The target is a PglD N-terminal domain-containing protein from Leptospira.

Target sequence: MGKKDIVLIGAGGHSKACIDTIEYENKFRIIGLIGVREDIGKSLLGYEIIGEDSDLVKIRRHVENAFIVIGQIKNSEIRKEIYNKLKSLGFNLPTILSPLAYLSKYAKVGEGTILMHYSIVNSGASIGVNSIINTKVLIEHDCSIGNHCHVATASILNGGVRLGDESFIGSGTIIREGVHIGKKCLVGMGSKILKNISDHEKIISK

Starting nanobody, numbered sequentially along the chain: QVQLQESGGGLVQAGGSLRLSCAASGNTFRLRVMGWYRQAPGKEREFVAAISAFGRTNYADSVKGRFTISRDNAKNTVYLQMNSLKPEDTAVYYCASGAGKYWGQGTQVTVSS

Predicted starting complex, target first:
């Protein structure tokens, strides 16, 4: 059985969870991690940091697949910039699906997005590119999640919720059905969201 | 599998030089980071230097300016040029790949005062 080679961009804490999911899915052979120059030669969970971002053009000559394993909380710019660079270099950015997650055959998920363990994406839902659907997240029917989003651990997005690009939903958040949340929003952990939120809003949980 | 074989160790006077070599065999040397570690008696193994497949290098502070790591990808060989040697550089030197997943047998470097 031939697994496809993949390089992972990032070497922090979020990368550990992504590595676990990628290993469990068992579709890719992780060739190495991309980190900062000072860390080249170090390892994380047995995987070597083989280069830095400026090496990606040369790495593309040997590896076709890449995946971003950098987390996102306060801003999406780092993940978005790396995504654009990988695309311009011609990398394939697969969707990573935990075997412990449920993705309805009637849902859509964009490239470079990860569905972590025990996440659920129900019928009619759509999720954009380069997004993180974290552990135990529930995306109910007909939700629309944008690009470069992070829906953090154990959040519940009830039916028909819309989340704009580059937004962060903190762990344990519950969003009322039909609510629209705009672009570049930051919703603090444990929030209960009962009404629409405009672009660029920051919601501090009480 | 990766096999690593060091050579070039020996006895040298303080202020002298040695050049260590490490021949690598096995898969995909082209993308692996290669490195050197050392272990003095009674001490833990410590990082010395690393070089990426693309020529980027990292050094331990204790050897910066004195040691130079290089690689010849066509020969699957990595080198450690050690100049201005000090008695505290005395150790068994190990070639490594995969961040210590693969090790060579080690070569003794002894620096006399």
């Amino acid at each position: 059985m031939g697994k496809k080679d993949i390089v992972l961009i990032g070497a922090g804490g979020h990368s550990k969870a992504c590595i676990d999911t990628i290993e469990y899915e068992n579709k890719f052979r992780i060739i190495g991690l991309i980190g900062v120059r000072e860390d080249i030669g170090k390892s994380l969970l047995g995987y070597e940091i083989i280069g830095e971002d400026s090496d990606l053009v040369k790495i593309r000559r040997h590896v076709e697949n890449a995946f971003i394993v950098i987390g996102q909380i306060k801003n999406s710019e780092i993940r978005k910039e790396i995504y654009n660079k990988l695309k311009s270099l011609g990398f394939n950015l697969p969707t990573i699906l935990s075997p412990l997650a449920y993705l309805s055959k009637y849902a859509k998920v964009g490239e470079g997005t990860i569905l972590m363990h025990y996440s659920i994406v129900n019928s009619g839902a759509s999720i954009g590119v380069n997004s993180i659907i974290n552990t135990k997240v529930l995306i109910e029917h007909d939700c629309s999640i944008g690009n470069h989003c992070h829906v953090a651990t154990a959040s519940i997005l009830n039916g028909g919720v819309r989340l704009g690009d580059e937004s962060f939903i903190g762990s344990g958040t519950i969003i009322r059905e039909g609510v629209h949340i705009g672009k570049k929003c930051l919703v603090g952990m444990g929030s209960k969201i009962l009404k629409n939120i405009s672009d660029h809003e920051k919601i501090i949980s009480k | 599998q990766v096999q690593l074989q060091e050579s070039g160790g020996g006895l040298v006077q303080a202020g002298g030089s040695l050049r260590l070599s490490c021949a690598a065999s096995g898969n995909t040397f082209r993308l692996r980071v290669m490195g050197w570690y050392r272990q003095a008696p009674g001490k833990e193994r410590e990082f010395v230097a690393a070089i990426s497949a693309f020529g980027r290098t990292n050094y331990a502070d204790s050897v910066k300016g004195r040691f130079t790591i290089s690689r010849d990808n066509a020969k699957n060989t990595v080198y450690l040029q050690m100049n201005s040697l000090k008695p505290e550089d005395t150790a068994v030197y190990y070639c490594a790949s995969g961040a210590g997943k693969y090790w060579g047998q080690g070569t003794q470097v002894t620096v006399s005062s």

The structures and binding effects described here may be plausible, but they are predictions, not measurements.

Is V33L/F54E predicted to undermine what the starting design, our first baseline, does well? Yes, severely, and no reliable bound structure emerges. The binder's Val33 sits against target Ile40, Gly41, Glu48 and Ile50, where leucine may fit poorly. In CDR2, Phe54 rests on target Asp55, Lys58 and Ile59, so glutamate would replace a greasy ring with a negative charge near Asp55. Either swap could be responsible, and both are dropped.

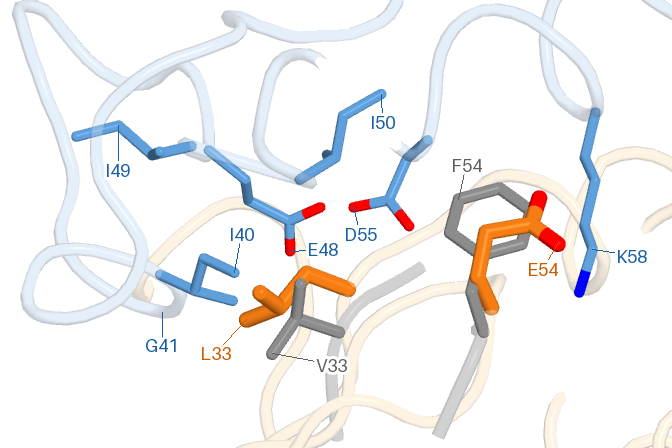
V33L/F54E near target Ile40, Ile50, Asp55 and Lys58, with old side chains gray, new ones orange and target residues blue. Here and below, any dashes link polar atoms that lie close in one sampled model; only those that persist from model to model count as bonds in the text.

Does L31A/A50L/R56A/N58G weaken or strengthen the modelled grip? It weakens it greatly, leaving the placement uncertain. The swaps remove the binder side chains that touch target His62 (Leu31), form salt bridges with Glu52 and Asp55 (Arg56), and hydrogen-bond to the Arg37 and Ile40 backbone (Asn58). They also add bulk at binder position 50, near target Ile40. The baseline stays.

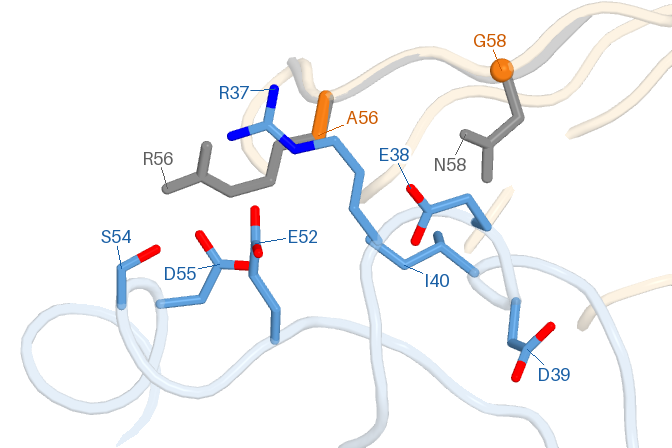
R56A/N58G laid onto the earlier design's pose, near target Arg37, Ile40, Glu52 and Asp55.

What is the predicted effect of R32F/G98Y on binding? Positive, and this design becomes the baseline. In CDR3, Gly98 offers only a backbone hydrogen bond to target Glu48. Tyrosine keeps it, lays its ring against target Ile31, Tyr47 and Glu48, and hydrogen-bonds to the Ile31 and Glu48 backbone. In CDR1, Phe32 only grazes the target, as arginine did. Binder Val33 and Arg56 lose some packing. Tyrosine looks the likelier source of the gain, though neither swap is tested alone.

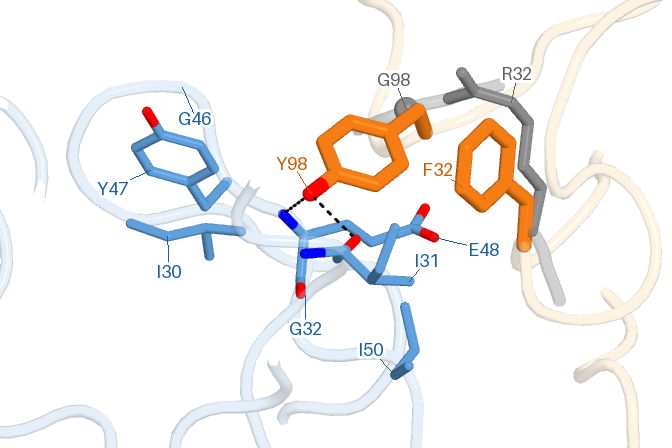
G98Y/R32F beside target Ile31, Tyr47 and Glu48.

Does T28I/R56K/T57I/S97Y undermine the baseline's computed binding? No, it builds on it, and all four swaps carry forward. The binder's Lys56 preserves the salt bridges to target Glu52 and Asp55 and the hydrogen bond to Ser54, while touching Ile40. Arginine's close approach to the like-charged target Arg37 disappears, which may help. Binder Ile57 gains a backbone hydrogen bond to Arg37, and Asn58 also bonds to that residue. Binder Ile28 and Tyr97 make little or no contact.

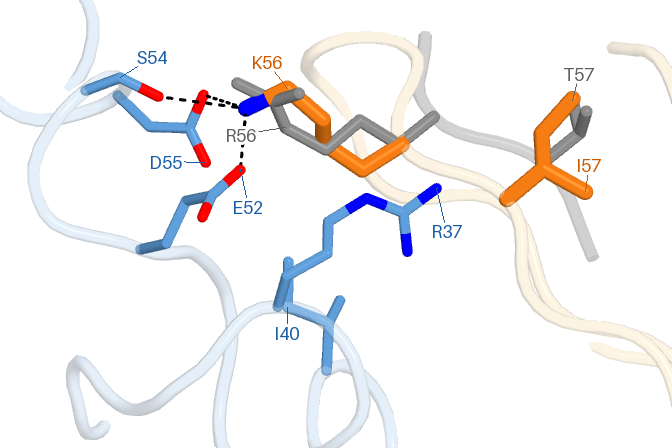
R56K/T57I near target Arg37, Ile40, Glu52, Ser54 and Asp55.

Would I57F/Y98H be expected to loosen or tighten the grip? Loosen it, so the baseline holds. The binder's Phe57 retains the backbone bond to target Arg37, although Asn58 loses its bond there. Binder His98 reaches the backbone of target Gly46 but gives up tyrosine's packing on Tyr47 and Glu48 and its side-chain bonds. The smaller ring probably covers this patch less well.

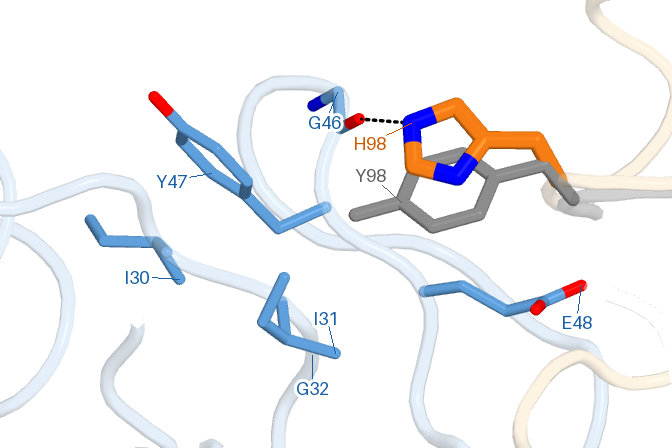
Y98H among target Ile31, Gly46, Tyr47 and Glu48.

In brief, how does F32M/S52A/N58G/Y98G affect predicted binding? Very negatively, with no dependable complex, and it is set aside. The glycines erase the binder's Asn58 amide, bonded to target Arg37 and Ile40, and its Tyr98 ring. Those losses plausibly outweigh the changes at binder Phe32, which leans on target Ile31, and Ser52, which hardly reaches the target.

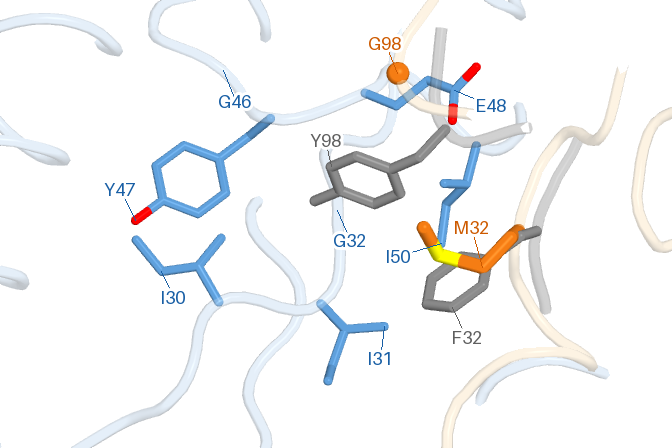
Y98G/F32M near target Ile31, Tyr47 and Glu48.

Is F32M/N58Q/Y97H/Y98H expected to erode the baseline's hold? Yes, sharply, so it is discarded. The binder's Gln58 still finds target backbone, and His97 gains a hydrogen bond to target Glu48. However, binder Met32 loses target Ile31, and His98 lies against target Gly41 instead of Tyr47. Binder Leu31, Ile57 and Ala99 also shed contacts, suggesting a shifted fit that the new bonds cannot offset.

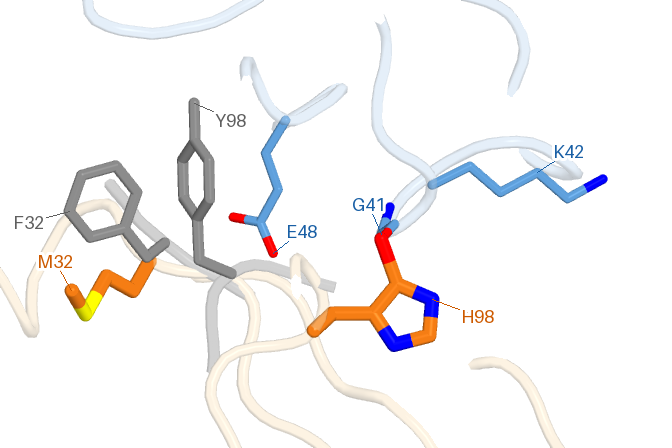
Y98H/F32M near target Gly41, Lys42 and Glu48, with the old binder laid onto the new pose.

Does the modelled grip grow weaker or stronger with F32P/I57L/Y97P/Y98N? Much weaker, and the baseline remains. The binder's Asn98 keeps only the backbone bond to target Glu48, Pro32 leaves target Ile31, and Leu57 loses its bond to target Arg37. The prolines may also distort the loops. A new salt bridge from binder Arg30 to target Asp5 does not rescue the design.

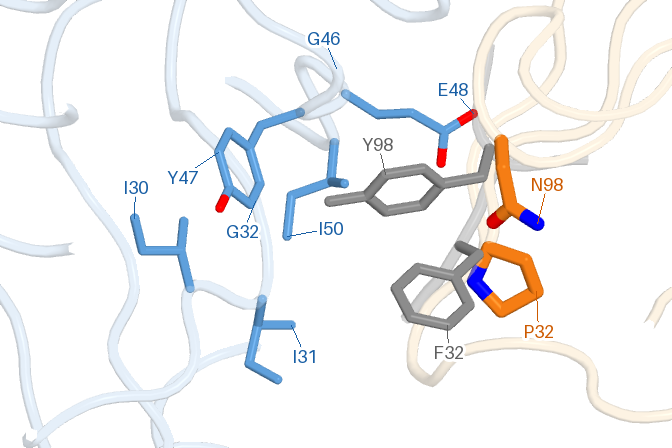
Y98N/F32P beside target Ile31, Tyr47 and Glu48.

What does F54Y/Y98K do to computed binding? The effect is strongly negative, and neither swap is kept. The binder's Tyr54 touches target Asp55, Lys58 and Ile59 just as phenylalanine did. Binder Lys98, despite a charge that might suit target Glu48, retains only the backbone bond to it. Losing the ring at 98 is the more visible explanation, though a cost from the added hydroxyl at 54 cannot be excluded.

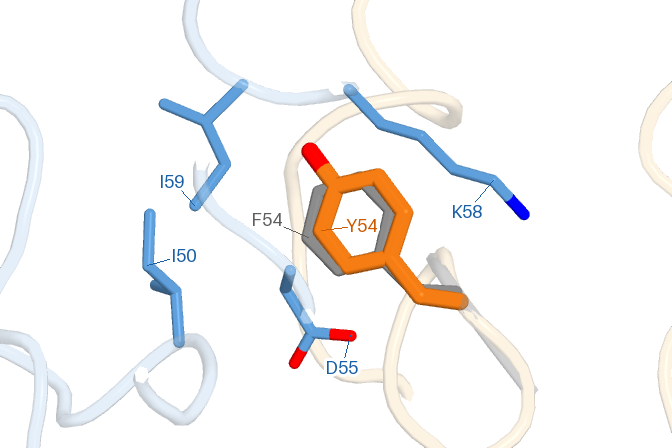
F54Y against target Ile50, Asp55, Lys58 and Ile59.

Is S52I/I57V predicted to undercut the baseline? Yes, badly, so the baseline stands. The binder's Ile52 adds bulk yet only brushes target Ile40, Ile50 and Asp55, while Val57 loses the backbone bond to target Arg37. Farther away, binder Val33 loses its backbone bond to target Glu48 and its contact with Gly41. Binder Lys56 and Asn58 pick up contacts, but the larger residue at 52 may nudge the loops out of position.

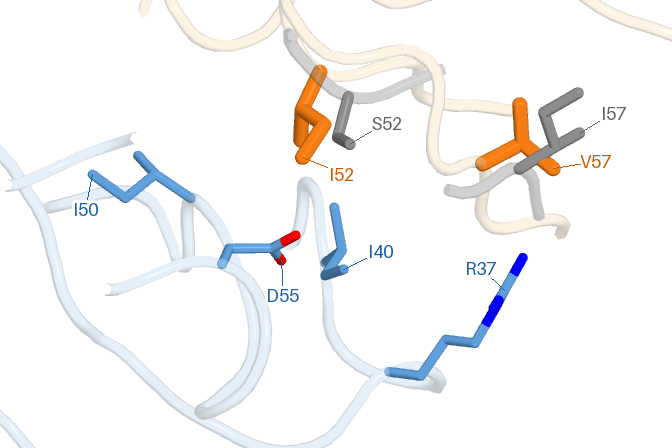
S52I/I57V near target Arg37, Ile40, Ile50 and Asp55.

Should F54Y/K56R/Y98E/A99G weaken or strengthen the predicted hold? Weaken it drastically, with no trustworthy placement, and the swaps are dropped. Binder Glu98 would replace the ring with an acid near target Glu48, and Gly99 removes the methyl group by target Lys42 and Ser43. Binder Tyr54 and Arg56 each appear in earlier modelled complexes, making the CDR3 swaps the likelier suspects.

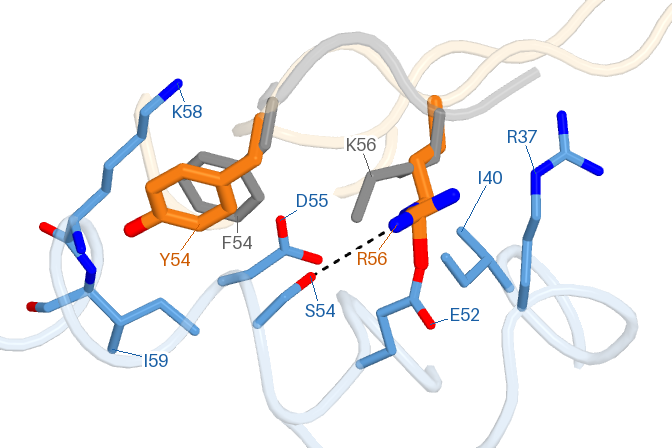
K56R/F54Y near target Arg37, Glu52, Asp55, Lys58 and Ile59.

What is the expected effect of F54V/K56M/Y98K/A99Q? Strongly negative, with the bound arrangement unresolved, so nothing carries forward. The binder loses the rings at 54 and 98, and neutral Met56 cannot form salt bridges with target Glu52 and Asp55. Binder Gln99 might also crowd target Lys42 and Ser43, where alanine fits. These effects cannot be separated.

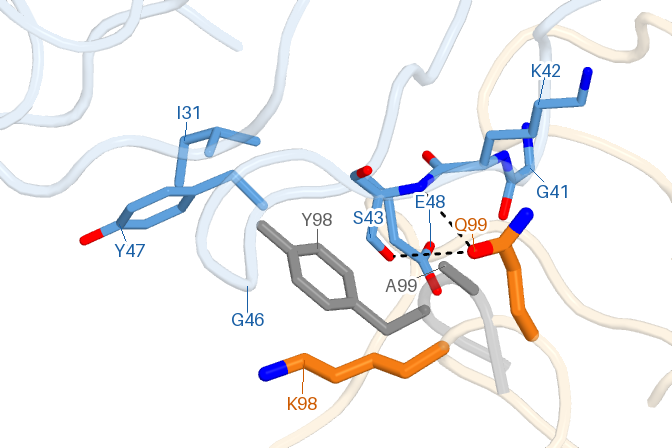
A99Q/Y98K near target Lys42, Ser43, Tyr47 and Glu48.

Does F54Q/Y98K undermine the baseline's modelled binding? Yes, heavily, and this design, which has no convincing complex, is discarded. It differs from F54Y/Y98K only at binder position 54, and that design still had a defined placement. The comparison suggests that a ring against target Asp55, Lys58 and Ile59 helps seat the binder in a way flexible, polar glutamine cannot.

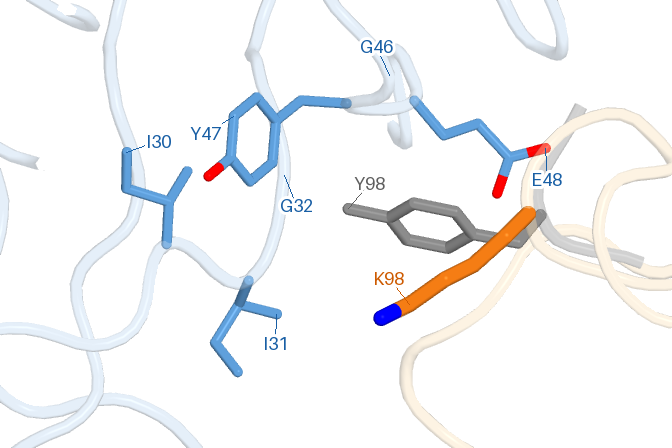
Y98K beside target Ile31, Tyr47 and Glu48.

Is the computed grip looser or firmer with K56R/I57T/Y98G/A99S? Far looser, with no reliable placement, and the baseline is unchanged. Three swaps restore starting residues, forfeiting the binder's Tyr98 ring and perhaps the bond from position 57 to target Arg37. Ser99 adds a hydroxyl near target Lys42 and Ser43. The starting design is placed on the target with those same three residues, so lost contacts alone do not explain this result.

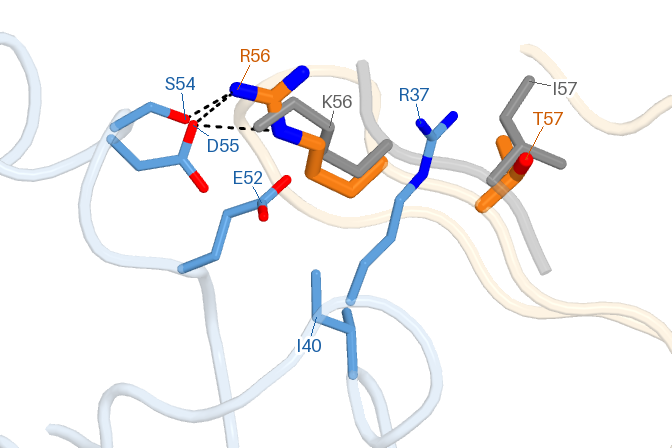
K56R/I57T near target Arg37, Glu52, Ser54 and Asp55.

How does F32Y/S52A/F54A/I57M affect predicted binding? Very negatively, with no settled complex, and it is not kept. Binder Ala54 is probably too short to cover target Asp55, Lys58 and Ile59. The swaps at binder 32, by target Ile31, at 57, by target Arg37, and at the lightly touching 52 may also contribute.

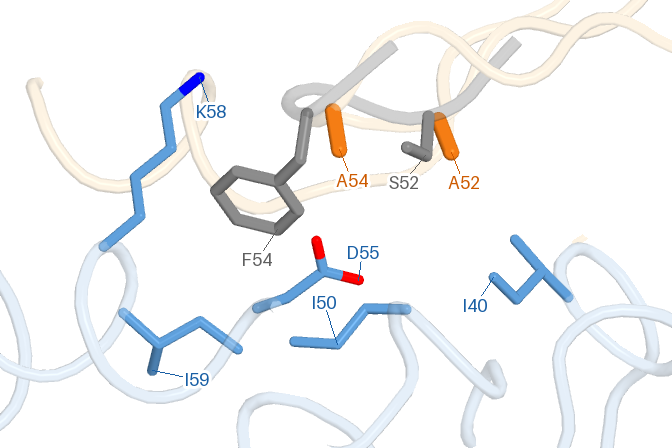
F54A/S52A near target Ile40, Ile50, Asp55, Lys58 and Ile59.

The best design overall carries T28I/R32F/R56K/T57I/S97Y/G98Y. It is predicted to bind far better than the start, through a confidently modelled interface.

Final sequence: QVQLQESGGGLVQAGGSLRLSCAASGNIFRLFVMGWYRQAPGKEREFVAAISAFGKINYADSVKGRFTISRDNAKNTVYLQMNSLKPEDTAVYYCAYYAGKYWGQGTQVTVSS

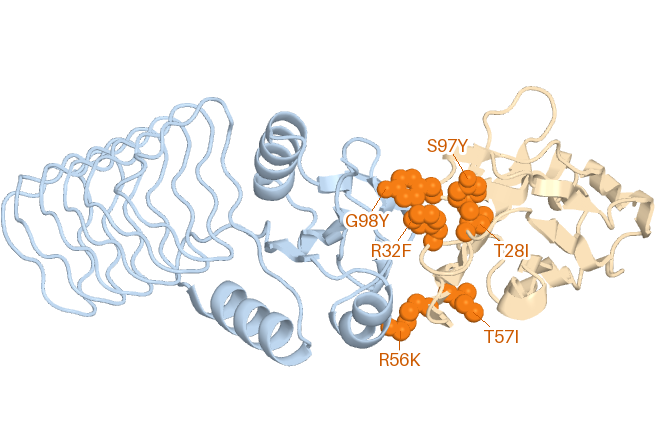
The final complex, with the target pale blue, the binder pale orange and side chains that differ from the start as orange spheres.

The predictions favor aromatic rings at two binder positions: Tyr98, covering target Tyr47 and Glu48 while hydrogen-bonding to nearby backbone, and Phe54, resting on target Asp55, Lys58 and Ile59. They favor a positive charge at binder 56, lysine in the best design, facing target Glu52 and Asp55, with Ile57 and Asn58 bonding to the target around Arg37. Compact Val33 and Ala99 on the binder make backbone bonds to target Glu48, while its Arg30, Leu31 and Phe32 add packing on target His62, Ile59 and Ile31.

The changes to avoid appear to be replacing either main ring with a small, polar or charged residue, removing the charge at binder 56 or the amide at 58, and adding bulk at 33, 52 or 99. Because every design combines swaps, these preferences remain inferences about individual positions.